Fitting a two-helix minibinder to a corrinoid-binding protein

The site on the corrinoid ABC transporter substrate-binding protein of Moorella thermoacetica posed a mixed chemical problem. Aromatic rings, prolines and aliphatic side chains lay among charged groups and exposed backbone, so a binder had to cover nonpolar surface without stranding polar atoms. All structures and outcomes here were predicted, and none rests on a binding measurement.

The target sequence was: MNKSNEANALVSYWDDWLKTIKERVSKIPEVKRKRVYYMLGAPLHTNDSAWWGQSLITAAGGLNVASEIGKGRDINIEQLLTWNPDVIIISSNDGRFIPVSEVKNNPQFKGLQAVKEDQLYQCPIGTFWWDRPSPEGILGNLWLAQTLYPENFRDVDLARETIKFYQAFYHYNLTEQDVQEFFHPGPLQ

The starting minibinder, 63 residues long, was: MEKSIFRRIVKRLKKFQEEAEKALEEVENEEEYEKYLRKMIKEMAELFFDLYEELKEEEKKKK

Backbone model:
């Protein structure tokens, strides 16, 4: 086996999962699609449709509430309340770590359905951030799809899939504990 | 693989990622974005494998 075969295998792995995700989420009626707000680096900071976060949400079958406002936009609380997303994805990718508790305990966000329903999720951080382009980024696509539509992906053991990915494509042995740390990133990850 | 070797490979890949992301931010349509993303992922995989083989050979020579 040479480097081209291994790189092609990784690309095929990406293609196979992307196809599977697309097939499963295409069955979800428009009215049941999750409306997602992507928090990037600060609670009132997000990206629009021209960012890989938009592509991540779309591939997972979600609807980006901020898709029409422009790149890297700061918003105000009234806009976020008006959108009233079903799910909030918290990404520490572009700066400081935003703990879920900061969003959950902030009185400004009390009226958000996602806060009331505890639909606040930290984007995992593996070797690379799972919401940025990287060889392992397909696991981020899978994670988000499973997060938005757990019933449609209950057969997927993402922790085991991550361990298999690292062994197959990074030649690196993760433990179950390592993977749990990916799913629950801390301030200095 | 040894953790220290993995970390060295990752450091090089992160530099590649940072440069490639600047180019991705300039792509103006979804079709071009997806094509560039696929190309970038393949290039990162090839770089990973090249570095893995290179560092394995350096380790053997030190023994």

Its first helix ran along the target's Thr127 to Pro133 loop and reached Tyr166, Tyr170 and Tyr172. Its second lay against the same loop and the target's N-terminal helix. Each step made several replacements at once in the running best.

Step 1, K14R+E21N+M44Q, gave a poorer predicted binder than the start. Binder Lys14 had hydrogen-bonded to the backbone of target Thr127 and rested on Phe128, whereas arginine only grazed them. Binder Asn21 lost glutamate's salt bridge to target Arg132, and Gln44 kept Pro135 but left Phe128 and Ser134. A looser hold on this loop probably explained the decline, and the start was retained.

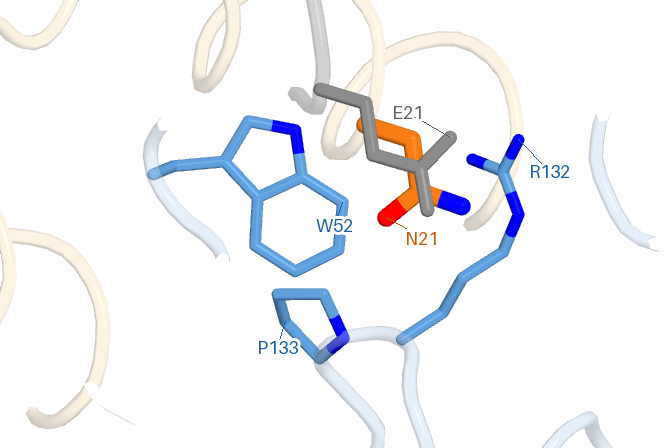
E21N is shown beside target Trp52, Arg132 and Pro133, with the old side chain gray, the new one orange and target residues blue. Only one of the repeated predictions is pictured each time, with dashes for its possible hydrogen bonds; only those that persist from model to model count as bonds in the text.

Step 2, K3A+M40R+K42E, produced a far poorer predicted binder and was discarded. Binder Lys3 had touched target Tyr172, Met40 had covered Pro133, and Lys42 had met Asn8 and Val11. The new design could not be placed reliably, so any penalty for putting charge against the proline or reversing it at position 42 remained conjecture.

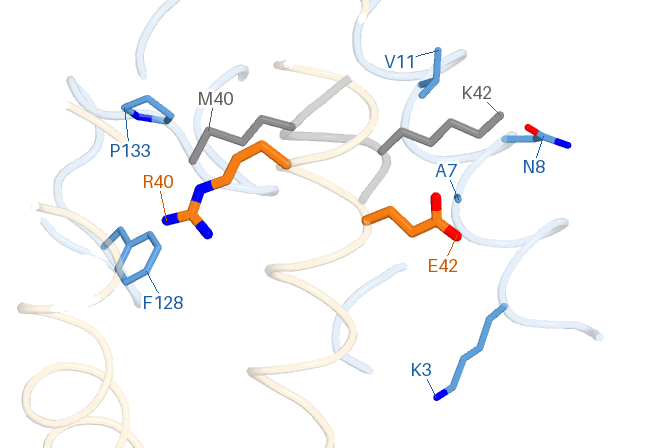
K42E and M40R are shown with target Asn8, Val11, Phe128 and Pro133.

Step 3, E18R+E30Q+K42R, yielded a better predicted binder. Binder Gln30 gained a hydrogen bond to target Ser55, where glutamate had made no lasting contact. Binder Arg42 preserved lysine's hydrogen bond to target Asn8 and its contact with Val11, while position 18 stayed off the interface. The new bond was a plausible contributor, though it was not isolated. All three replacements entered the running best.

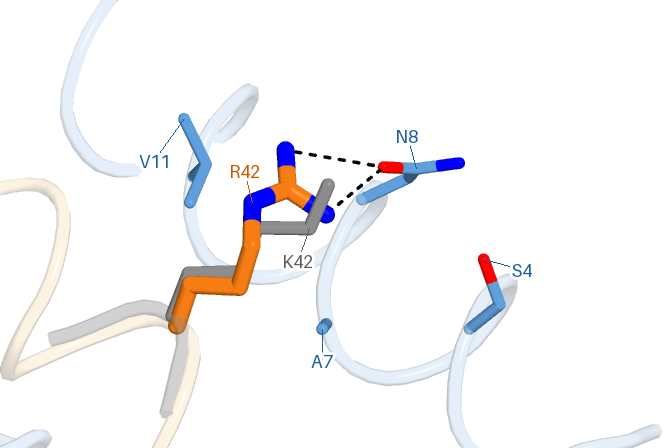
K42R is shown among target Ser4, Ala7, Asn8 and Val11.

With V10A+Q17Y+F48Q, step 4 made a much poorer predicted binder, and nothing was kept. Binder Val10 and Phe48 had covered target Thr127 and Tyr170, respectively, and Gln17 had lain on Phe128 while bonding to the backbone of Pro133. No dependable arrangement of the complex emerged, but losing nonpolar surface and the amide at position 17 together may have been too costly.

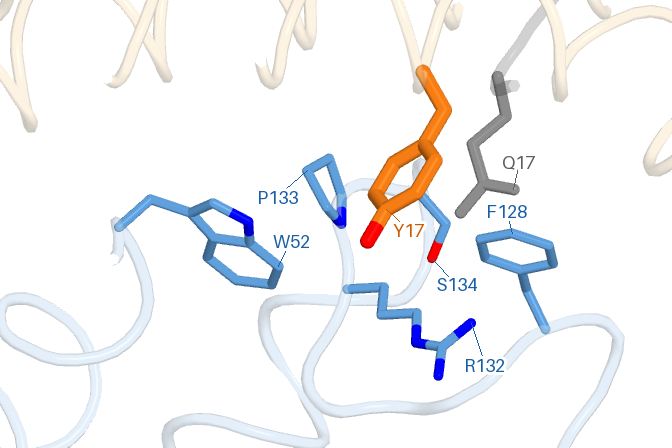
Q17Y is shown near target Phe128, Arg132 and Pro133.

Step 5 tried M1S+Q17W+Y33L, also a far poorer predicted binder, and was dropped. Binder Ser1 lost the backbone hydrogen bond and packing that Met1 had with target His171. Binder Trp17 touched target Phe128 and Pro133 without glutamine's hydrogen bond, and Leu33 reached Trp52 but no longer Ser55. Nonpolar contact apparently could not make up for these losses.

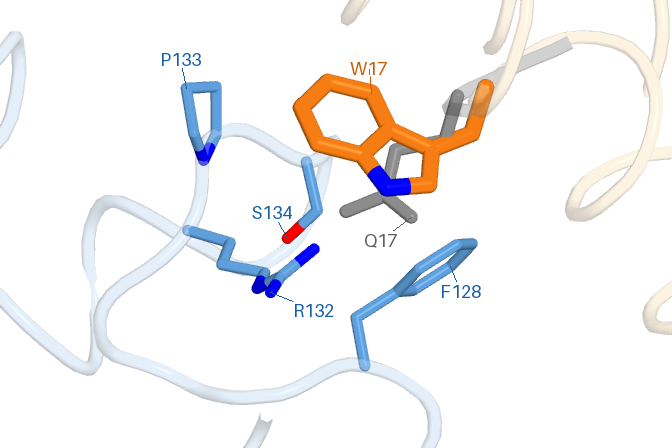
Q17W is shown against target Phe128, Arg132, Pro133 and Ser134.

From N29G+I41L+F49M in step 6 came a better predicted binder, which became the running best. Binder position 29, in the connecting loop, had no stable target contact before or after. Binder Leu41 met target Leu10 and Trp14 as isoleucine had, and Met49 kept Lys3 and Glu6 while releasing the target's first two residues. Nearby, binder Leu37 shifted from target Pro133 to Trp14. These contacts did not clearly explain the gain, although glycine may have eased the turn and leucine generally suits a helix better than isoleucine.

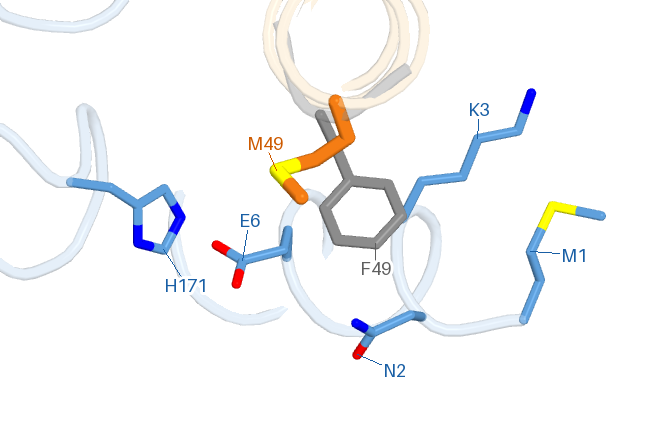
F49M is shown with target Met1, Asn2, Lys3 and Glu6.

Step 7, F6Y+Y33M+R42F, was rejected as a much poorer predicted binder. Binder Phe6 had nestled among target Tyr166, Tyr170 and Tyr172; tyrosine bonded to Thr127 but left Tyr166. Binder Met33 lost target Ser55, and Phe42 lost Val11 and the hydrogen bond to Asn8. The new polar contact evidently did not repay what was surrendered.

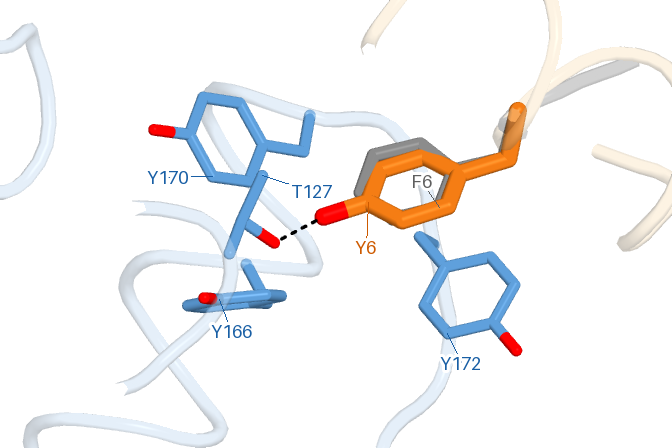
F6Y is shown among target Thr127, Tyr166, Tyr170 and Tyr172.

In step 8, L41M+M44F+A45D led to a far poorer predicted binder and was set aside. Binder Met41 and Phe44 retained their predecessors' contacts. Binder Ala45, however, had sat against target Ala7, and aspartate there brought its negative charge close to Glu6, despite bonding to the Ala7 backbone. Repulsion was a likely cost, as was the lost bond between binder Lys14 and target Thr127.

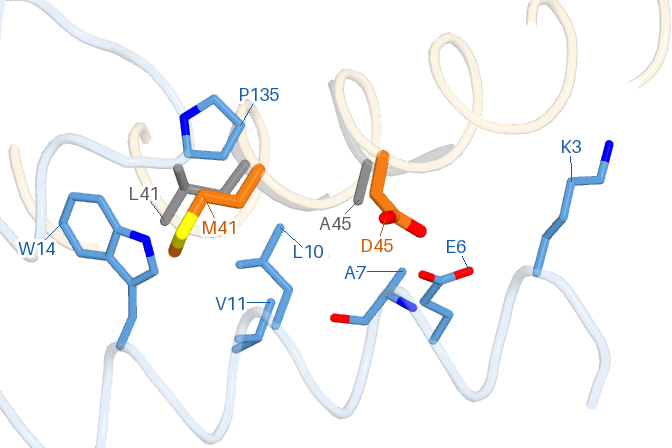
L41M and A45D are shown with target Glu6, Ala7, Leu10 and Trp14.

Step 9, E25S+R38I+M40Q, gave a poorer predicted binder, leaving the running best unchanged. Binder Ile38 traded arginine's salt bridge with target Asp15 for nonpolar contact with Val11 and Trp14. Binder Gln40 lost methionine's hold on target Pro133 and Ser134, and Ser25 fell away from Trp52. Any of these losses could have mattered.

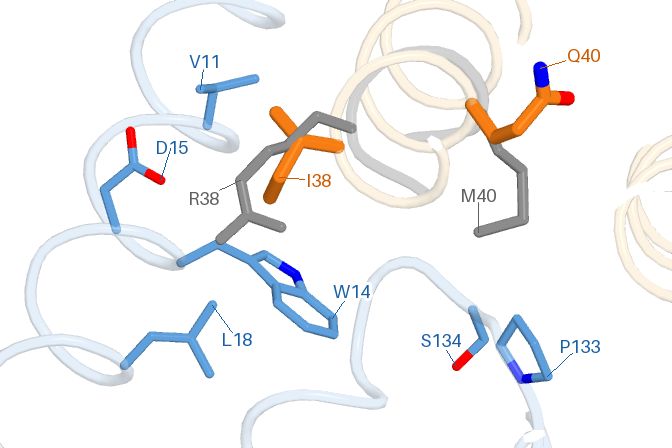
R38I and M40Q are shown with target Val11, Trp14, Asp15 and Pro133.

Step 10, E21L+R38K+E46K, made a comparable predicted binder and was not adopted. Binder Leu21 still covered target Trp52 and Pro133 without the Arg132 salt bridge, suggesting that this pairing was dispensable. Binder Lys38 maintained the bridge to target Asp15, and Lys46 touched Lys3 and Ala7 just as glutamate had.

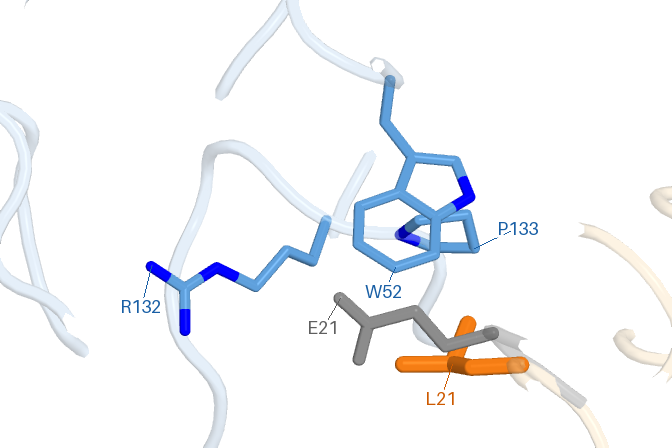
E21L is shown beside target Trp52, Arg132 and Pro133.

For F6L+L24F+E46K in step 11, the result was a poorer predicted binder, which was discarded. Binder Leu6 held target Tyr170 and Tyr172 but missed Tyr166, while Phe24 and Lys46 kept the existing partners. Since E46K had appeared in a neutral step, suspicion fell on the smaller side chain at position 6 or the added bulk against target Pro133.

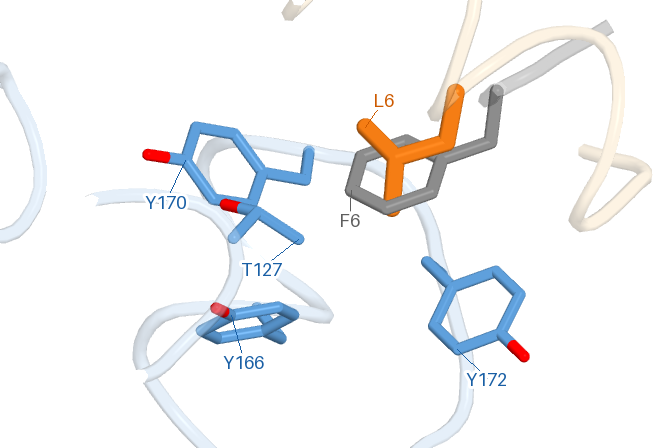
F6L is shown with target Thr127, Tyr166, Tyr170 and Tyr172.

Step 12, M1H+F6M+L41V, produced a much poorer predicted binder and was not kept. Binder His1 let go of target His171, and Met6 touched Thr127 and Tyr170 but lost the other tyrosines. Binder Val41 still reached target Leu10 and Trp14, whereas Lys14 lost Thr127 and Phe128. The visible damage thus lay mainly along the binder's first helix and N terminus.

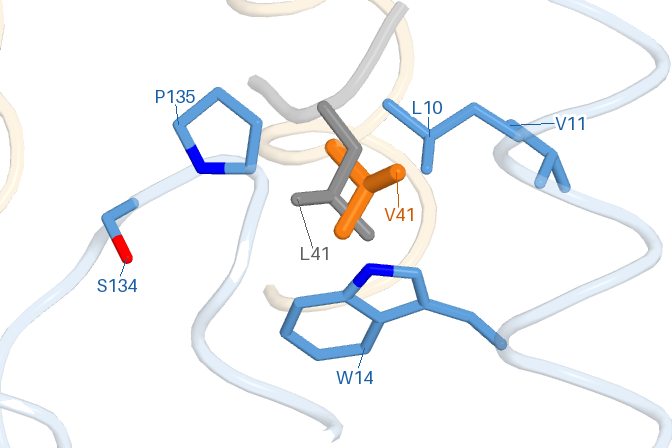
L41V is shown near target Leu10, Trp14 and Pro135.

In step 13, M1K+E2Q+L41I made a poorer predicted binder, so the running best stood. Binder Lys1 lost the contact with target His171, which Gln2 only brushed. Restoring binder Ile41 moved that side chain from target Leu10 and Trp14 to Ser134. Isoleucine had reached both in an earlier design, so its shape alone could not account for the shift.

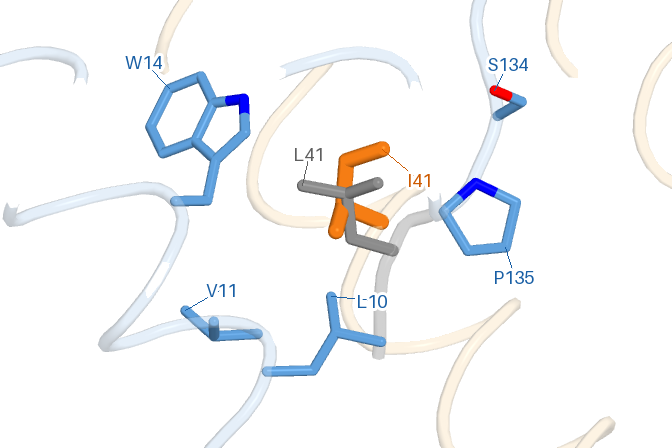
L41I is shown with target Leu10, Trp14 and Ser134.

Step 14, R7E+E21N+E25D, gave neither a better nor a poorer predicted binder and was not carried forward. Binder position 7 remained off the interface, and Asp25 withdrew to the edge of target Trp52. Binder Asn21 exchanged the bridge to target Arg132 for a hydrogen bond to the Pro133 backbone. This tolerance suggested that the decline in step 1 owed more to K14R or M44Q, although the background differed.

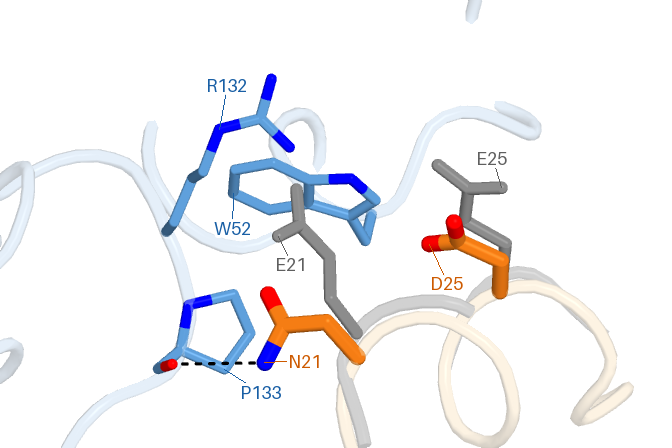
E21N and E25D are shown beside target Trp52, Arg132 and Pro133.

Step 15, E25D+R38Y+M40N, yielded a poorer predicted binder and was dropped. Binder Asp25 hydrogen-bonded to target Trp52, and Tyr38 replaced the Asp15 salt bridge with a hydrogen bond. Binder Asn40 lost target Pro133 and Ser134. As in step 9, the positive charge at 38 and the methionine at 40 disappeared together, so their effects could not be separated.

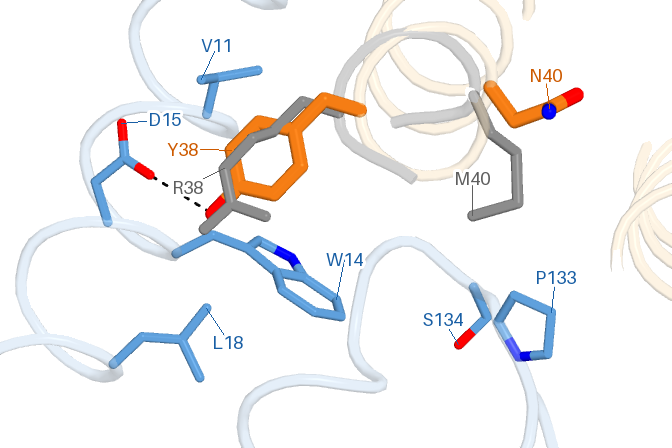
R38Y and M40N are shown with target Val11, Asp15, Pro133 and Ser134.

The best design overall came from step 6 and carried E18R+N29G+E30Q+I41L+K42R+F49M. It was a better predicted binder than the start, with a confidently modelled interface.

Its sequence was: MEKSIFRRIVKRLKKFQREAEKALEEVEGQEEYEKYLRKMLREMAELFMDLYEELKEEEKKKK

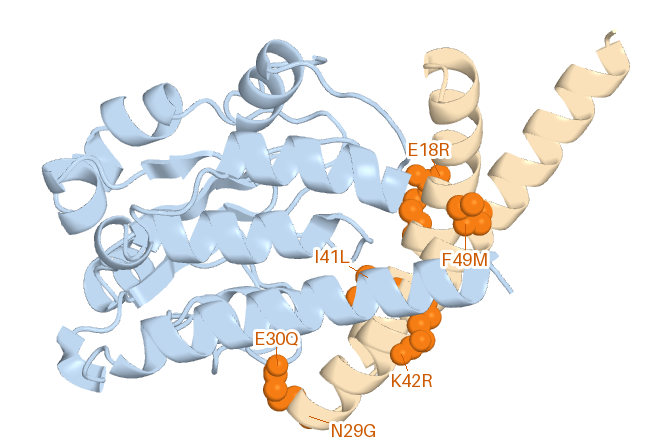
The final complex is shown with the target pale blue, the binder pale orange and side chains that differ from the start as orange spheres.

Along the binder's N terminus and first helix, the predictions favored Met1 against target His171, Phe6 within the tyrosine cluster, and Lys14 and Gln17 covering Phe128 while bonding to the loop backbone. On the second helix they favored Gln30 and Tyr33 near target Ser55, methionines at 40 and 44 over the loop prolines, and Leu41 against Leu10 and Trp14. They also favored a positive side chain at 38 for target Asp15, a long hydrogen-bond donor at 42 for Asn8, and small, neutral Ala45 against Ala7. Binder positions 21 and 46 appeared more permissive.

The predictions disfavored designs with aromatic rings at binder position 17, polar or charged side chains at 40, negative charge at 45, or replacements of Met1 or Phe6. Because every replacement came with others, each of these preferences remained an inference.